The binder covers a surface of a cyanobacterial rhodanese that is made largely of loops, with a short strand and parts of helices at its edges. Exposed phenylalanines and prolines lie there among glutamines and glutamates, so the site offers both nonpolar patches and partners for hydrogen bonds. Every structure and outcome described here is a computed prediction of binding, and none comes from an assay.

The target sequence, which may be one domain of the protein, is: MNLSSINVQELEVILREENPEIQLIDVREEREADIAFLPQFQLFPLSQYEQWSDKIKTVFKPELETIVICHHGIRSANMCQWLISQGFTKVKNVSGGINAYAVYIDSSIPRY

The starting binder, a nanobody, is: EVQLVESGGGLVQAGGSLRLSCVASGIIIELITMAWYRQPPGNERDWVATIGPSLTPYADSVKGRFTVSRDNAKNTLYLQMNSLEPEDTATYYCWDPLNKIWGQGTLVTVSS

The two are predicted to dock like this:
């Protein structure tokens, strides 16, 4: 299974375009989002899986492009594989996560 | 069709308070992350706060003075603004980042 990814430069373009057919998921924990947050993303913390997993298709449409972010790209890659198992067909991981976004795109985003 | 309608803006003295409302239709706000933005005269829209199922992060400039809440039964998002200052003067918008839908905005003017 080939996991598709995008870099933070591609993510920046997507965030500016505001395409309603692209879904954005952040799987970081609440405490991490308190430090730094990209408001375009829907926060679904992995530790809260039991609270949201059966509702995922109520919020997101499996046929739409879905981009997943975390801090460095590892947790979000796991989420991408889970989404594929749930029938999502266009799933992409953000390489380097929000940390890379803060380094290369928007230095006003705090790093941790 | 998703629609967001803001209300509650007006003229207020510095140090005063206002409560803004955003009534949503076409989505269930309990299930998603929603946001407040503001646009000061002649400037771009600035993120103010986000409210999701698990977390409510705030911009540093409003932390401790503004509170976001929601009434799920009324499908309504609120922004309680306390200790208002002239620099809080802006048009305030609610935003659905999932569907990329903006409200029409409500003007807040804070006089010295």
């Amino acid at each position: 299974m080939n996991l598709s990814s995008i870099n933070v430069q591609e993510l920046e373009v997507i965030l500016r375009e505001e395409n309603p057919e692209i879904q954005l998921i952040d799987v970081r924990e609440e405490r991490e989002a308190d430090i730094a947050f990209l408001p375009q993303f829907q926060l679904f913390p992995l530790s809260q899986y039991e609270q949201w997993s059966d509702k995922i298709k109520t919020v997101f449409k499996p046929e739409l492009e879905t981009i997943v972010i975390c801090h460095h790209g590892i947790r979000s890659a796991n989420m991408c594989q889970w989404l594929i198992s749930q029938g999502f067909t266009k799933v992409k991981n953000v390489s380097g996560g929000i940390n890379a976004y803060a380094v290369y795109i928007d230095s006003s985003i705090p790093r941790y | 069709e998703v629609q967001l309608v803001e209300s509650g803006g007006g003229l207020v003295q510095a140090g005063g308070s206002l409560r803004l409302s955003c009534v949503a239709s076409g989505i269930i706000i309990e299930l998603i992350t929603m946001a407040w933005y503001r646009q000061p005269p002649g400037n771009e829209r600035d993120w103010v706060a986000t409210i999701g199922p698990s977390l409510t992060p705030y911009a540093d400039s409003v932390k401790g003075r503004f509170t976001v809440s929601r009434d799920n039964a009324k499908n309504t998002l609120y922004l309680q603004m306390n200790s208002l200052e002239p620099e809080d003067t802006a048009t305030y918008y609610c935003w659905d980042p999932l569907n990329k839908i903006w409200g029409q905005g409500t003007l807040v003017t804070v006089s010295s």

Residues are numbered sequentially along each chain, without an antibody numbering scheme. In the starting model, the binder's CDR1 meets the target's Q42, and its CDR2 lies against the target's E30, A33, F37 and L43. CDR3 runs from the target's E18–I22 segment across Q40 and Q42 to V59 and F60. From the binder's framework, W47 rests on the target's P39 and W102 hydrogen-bonds to the target's E18. Each step is made from, and compared with, the best design so far, called the current lead.

The first step is P97L in CDR3, and computed binding goes down. The binder's proline rests against the target's Q40, whereas the leucine variant cannot be placed with confidence. Proline restricts the backbone, so its loss may loosen the loop.

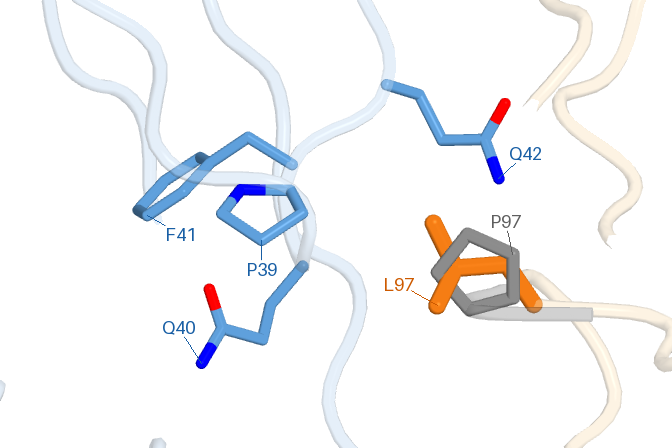
The binder's P97L beside the target's P39, Q40, F41 and Q42, with the old side chain gray, the new one orange and target residues blue. The close-ups each come from a single predicted structure, whose polar contacts are dashed; a bond that most other predictions lack is treated as absent in the text.

With W95R and N99L together in CDR3, the modelled interface deteriorates. In the lead, W95 lies against the target's Q40 and N99 only grazes the target's P20; the variant has no reliable pose. Exchanging a broad aromatic ring for a flexible, charged chain could be costly, but the two replacements cannot be judged separately.

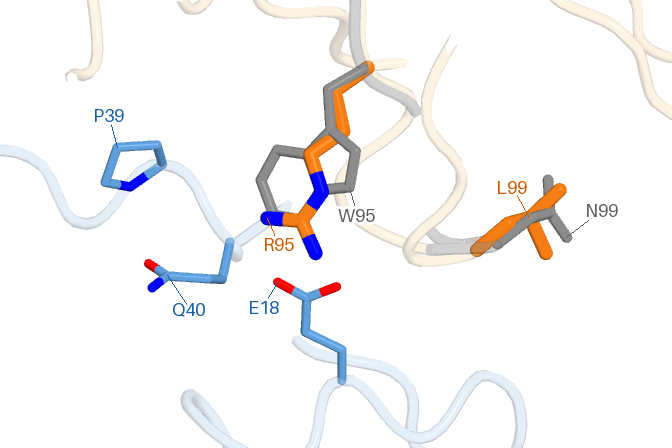
W95R and N99L, laid onto the earlier design's pose, with the target's E18, P39 and Q40.

S54T, in CDR2, lowers computed binding. The serine sits against the target's E30, and the position of the threonine variant is uncertain. Threonine keeps the hydroxyl but adds a methyl group next to the backbone, for which this turn may have little room.

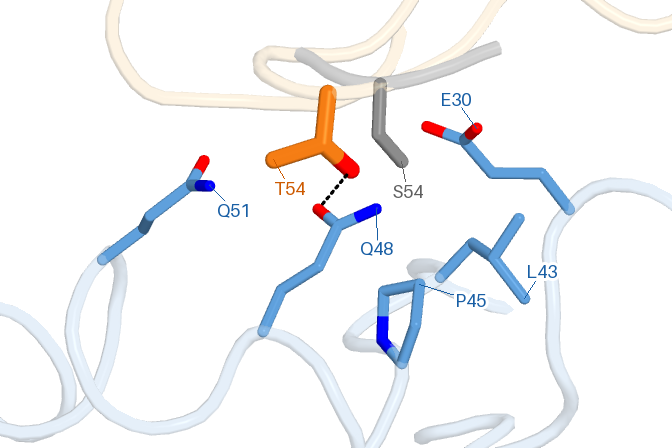
S54T with the target's E30, L43, P45, Q48 and Q51.

The next step makes N99I alone, and the modelled interface deteriorates. The asparagine has only a glancing contact with the target's P20, yet the isoleucine variant yields no dependable pose. So slight a contact does not explain the result; a branched, nonpolar residue may simply suit the shape of CDR3 less well.

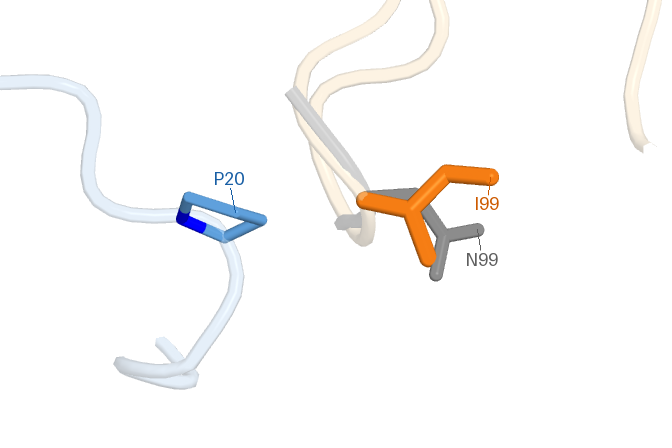
N99I with the target's P20.

Computed binding goes down with L31I in CDR1. The leucine brushes the target's F44, K55, T58 and V59, and no trustworthy placement emerges for its isomer. Since the two residues are the same size and both nonpolar, the likely cause is isoleucine's branching closer to the backbone.

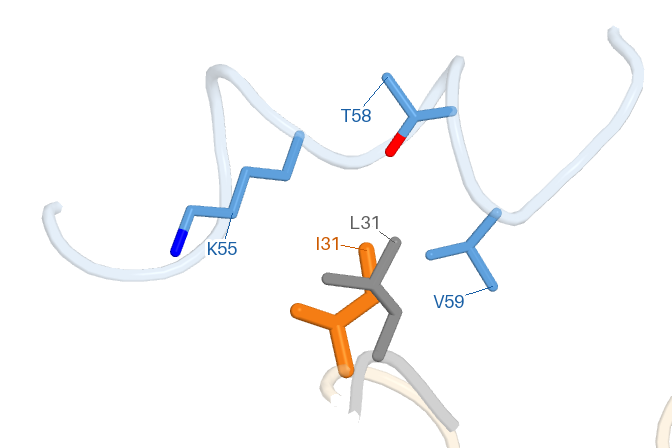
L31I with the target's K55, T58 and V59.

When L98K and K100T are combined in CDR3, the modelled interface deteriorates. The binder's L98 nestles against the target's Q42, V59 and F60, while K100 stretches along the target's E18, N19 and P20 and hydrogen-bonds to the backbone of I22. The variant's pose is unresolved. It brings a charge to a mostly nonpolar patch and shortens a far-reaching side chain, and either could be responsible.

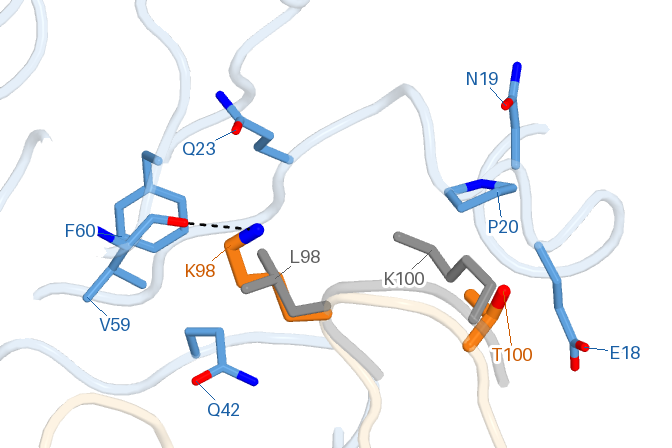
L98K and K100T with the target's E18, N19, P20, Q23, Q42, V59 and F60.

Pairing P97T with K100S sends computed binding down. The variant cannot be confidently positioned, so its contacts are unknown. It gives up the rigid proline beside the target's Q40, and serine is probably too short to reach the target's I22 backbone as lysine does. The share of each replacement remains open.

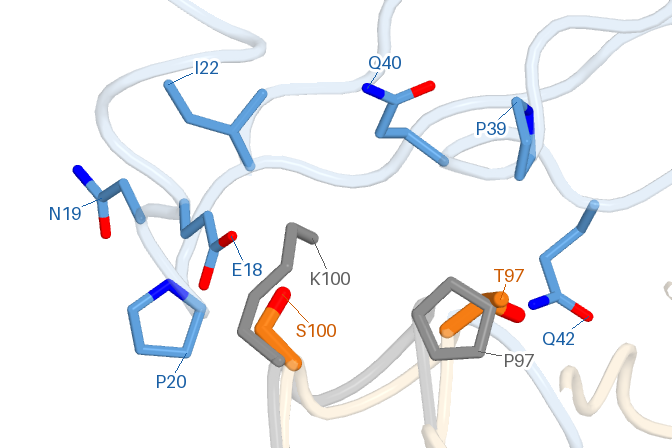
P97T and K100S, laid onto the earlier design's pose, with the target's E18, N19, P20, I22, P39, Q40 and Q42.

Under K100R alone, the modelled interface deteriorates. Arginine preserves the positive charge near the target's E18, but the variant has no well-defined pose. Charge therefore seems insufficient: lysine's slim chain and compact amino group may fit between the target's P20 and I22 in a way that a broad guanidinium group does not.

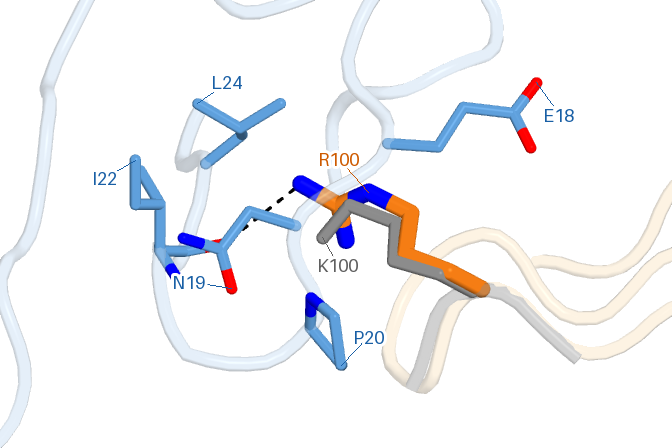
K100R with the target's E18, N19, P20, I22 and L24.

T33N, in CDR1, raises computed binding by a large margin. The threonine lies against the target's Q42 and hydrogen-bonds to it through the binder's backbone. Asparagine keeps both interactions and adds a hydrogen bond to the backbone of the target's F41. Its amide appears to have the right reach for this exposed main chain in the middle of the site. Although the binder's L55 loses contact with the target's A33, the variant becomes the current lead.

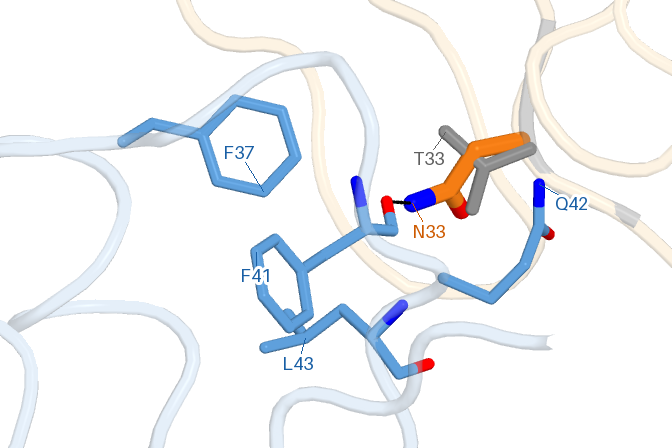
T33N with the target's F37, F41, Q42 and L43.

After L55G in CDR2, computed binding is essentially unchanged. The leucine now lies against the target's F37 and L43, whereas glycine merely skims E30. Other binder residues appear to compensate: W47 gains contact with the target's F37, and S54 meets the target's P45 and hydrogen-bonds to Q48. The current lead keeps its leucine.

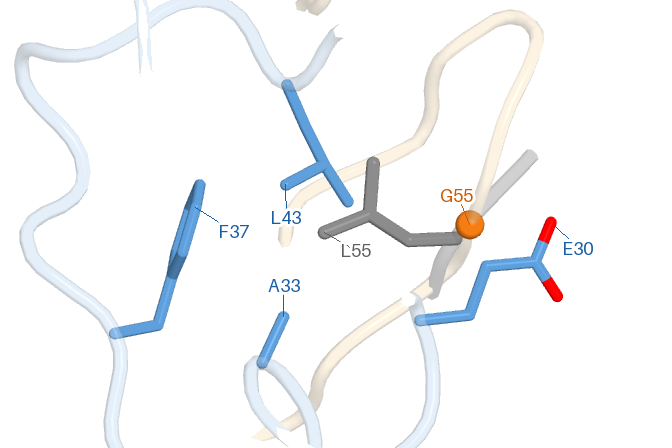
L55G with the target's E30, A33, F37 and L43.

The following step joins I28D in CDR1 with L55I in CDR2, and the modelled interface improves greatly. Isoleucine retains the leucine's contacts with the target's F37 and L43 and extends them to E30 and A33, while the binder's W95 loses a contact with the target's P39. Neither residue at binder position 28 touches the target steadily. This comparison alone cannot divide the credit, and both replacements are carried forward.

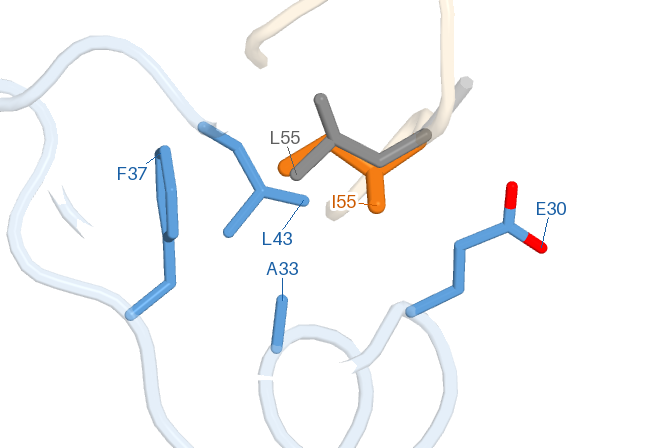
L55I with the target's E30, A33, F37 and L43.

Computed binding goes down sharply with N33K in CDR1 and L98A in CDR3. No credible pose is found for this variant. It removes the amide that bonds to the target's F41 backbone, along with most of the side chain that meets the target's Q42, V59 and F60. Either loss could account for the decline.

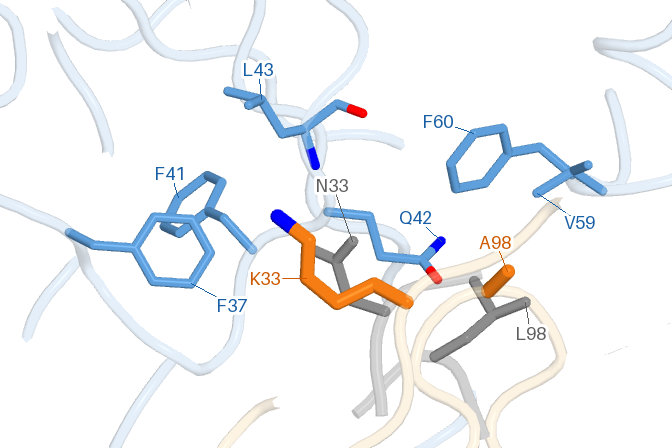
N33K and L98A with the target's F37, F41, Q42, L43, V59 and F60.

L98H makes the modelled interface deteriorate. Histidine keeps the leucine's contacts with the target's Q42, V59 and F60 and adds a hydrogen bond to the V59 backbone, and the binder's W95 regains the target's P39. These contacts do not explain the outcome. One possibility is that shielding a polar ring from water on this nonpolar patch costs more than the new bond repays.

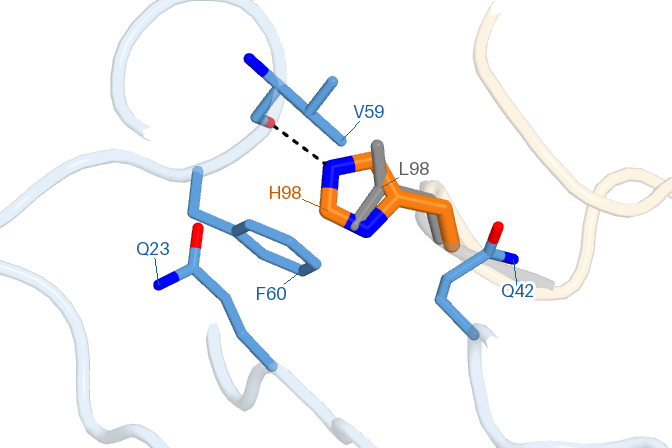
L98H with the target's Q23, Q42, V59 and F60.

With N99H, the modelled interface holds about level. Histidine, like asparagine, makes only fleeting contact with the target's P20. Beside the result for isoleucine, this suggests that the position accepts a polar residue without contributing much directly. The replacement is not retained.

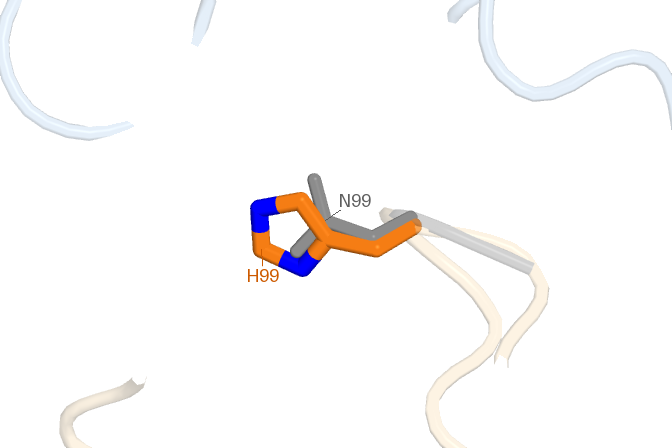
N99H, with no target residue close enough to be drawn.

I55G follows in CDR2, and computed binding goes up. Isoleucine's contacts with the target's E30, A33, F37 and L43 give way to a faint touch on E30. The binder's I32 also loses the target's Q42, and S54 loses E30. In exchange, the framework residues Y37 and W47 gain the target's P39 and F37, respectively. Removing the side chain may let the framework settle closer, and this design becomes the current lead.

It differs from the earlier L55G variant only by I28D, and that variant merely matched a lead since overtaken. The aspartate thus appears to help, although no direct contact explains why.

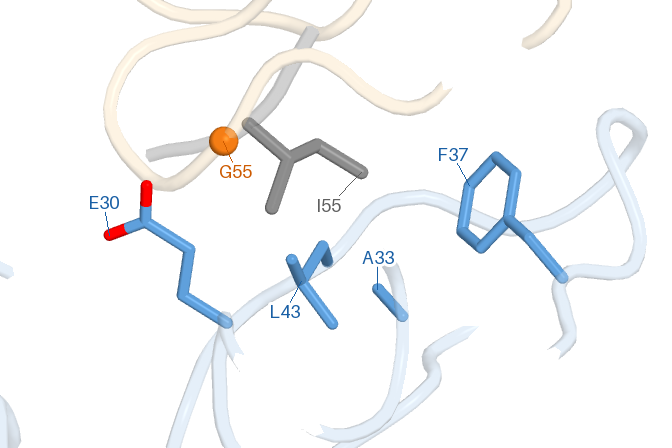
I55G with the target's E30, A33, F37 and L43.

The modelled interface deteriorates severely with L98P. In the current lead, the leucine lies against the target's Q42 and F60, while the proline variant has no reliable placement. Proline has less reach and, directly after the binder's P97, would probably force a different bend on CDR3.

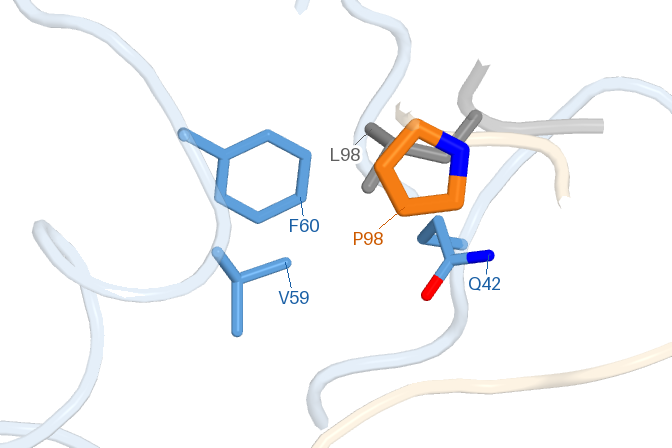
L98P with the target's Q42, V59 and F60.

S54T and P57A, both in CDR2, bring computed binding down steeply. The serine now touches the target's P45 and hydrogen-bonds to Q48; threonine keeps P45 and picks up E30, but lacks the hydrogen bond. The binder's P57 rests on the ring of the target's F37, whereas alanine only brushes F37 and A33. Threonine was also unfavorable alone in the starting design, but here both changes may contribute.

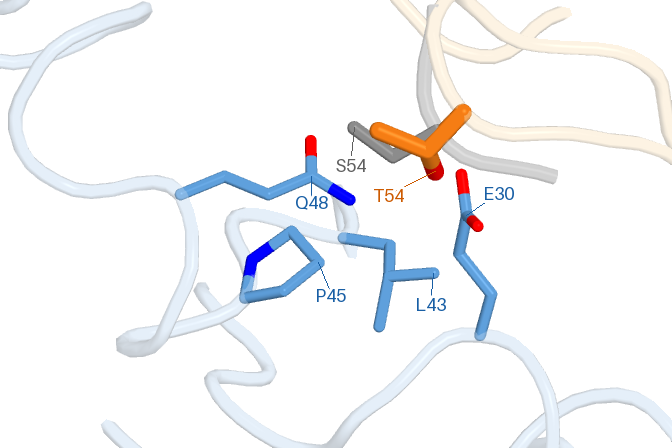
S54T with the target's E30, L43, P45 and Q48.

With N33F in CDR1 and G55N in CDR2, the modelled interface deteriorates greatly, and the pose becomes uncertain. A phenyl ring cannot supply the asparagine's hydrogen bond to the target's F41 backbone. The second replacement restores a side chain where glycine just reaches the target's E30, and its own effect is not isolated.

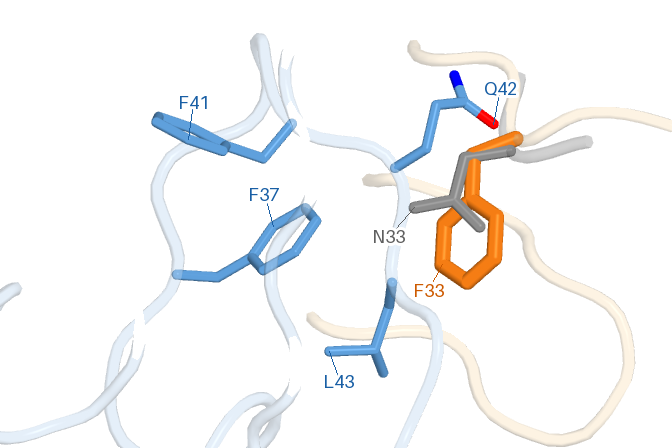
N33F with the target's F37, F41, Q42 and L43.

N33R alone causes a large fall in computed binding. Arginine keeps the backbone hydrogen bond and the contact with the target's Q42, and also reaches L43, but the bond to the F41 backbone disappears. Elsewhere, the binder's Y37 and S54 lose the target's P39 and P45, respectively, while S54 gains E30 and W95 gains P39. The longer side chain seems both to miss the target's main chain and to shift the surrounding interface.

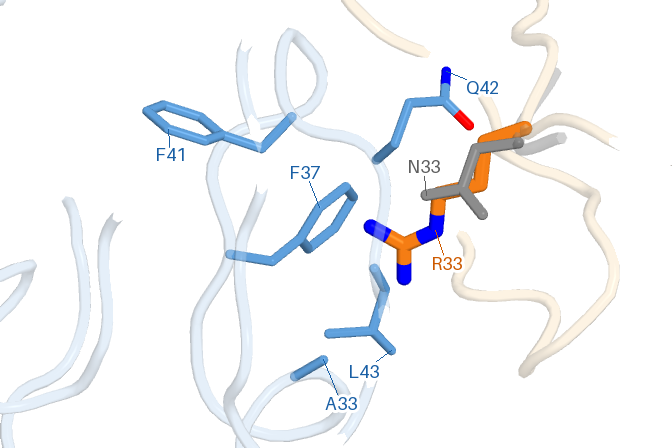
N33R with the target's A33, F37, F41, Q42 and L43.

The best design overall is the lead produced by I55G, which differs from the start by I28D, T33N and L55G. Its computed binding is far higher than that of the starting design, and its interface is predicted with confidence.

Its sequence is: EVQLVESGGGLVQAGGSLRLSCVASGIDIELINMAWYRQPPGNERDWVATIGPSGTPYADSVKGRFTVSRDNAKNTLYLQMNSLEPEDTATYYCWDPLNKIWGQGTLVTVSS

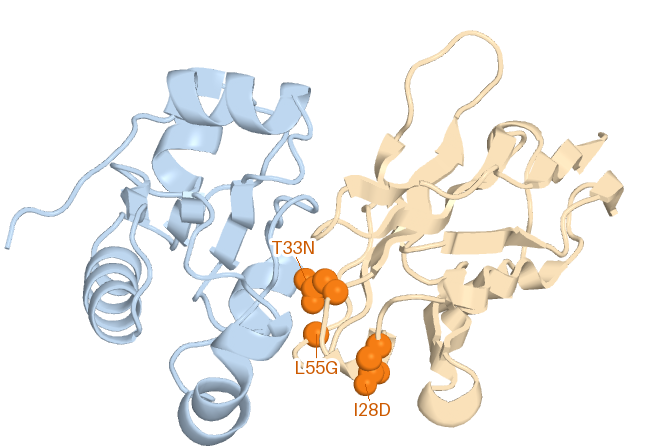
The whole final complex, with the target pale blue, the binder pale orange and the side chains that differ from the start as orange spheres.

Against this target, the predictions favor a short polar amide at binder position 33, where asparagine engages both the target's F41 backbone and Q42. In CDR3 they favor a nonpolar leucine at 98, against the target's Q42 and F60, and a lysine at 100 that follows E18–P20 to the I22 backbone. The binder's W95 and P97 cover the target's Q40, and its W102 bonds to the target's E18.

On the other side of the site, the binder's Y37, W47, T50 and P57 cover the target's F37 and P39, while a small serine at binder position 54 reaches the target's Q48. Glycine at 55 is preferred in the final setting, together with aspartate at 28, whose apparent benefit is indirect.

The predictions disfavor long or bulky residues at binder position 33, histidine or proline at 98, arginine at 100 and leucine at 97. They also disfavor branching next to the backbone at 31, 54 and 99. Added contacts do not reliably raise computed binding on this surface, which appears to reward side chains of the right length and polarity for their immediate surroundings.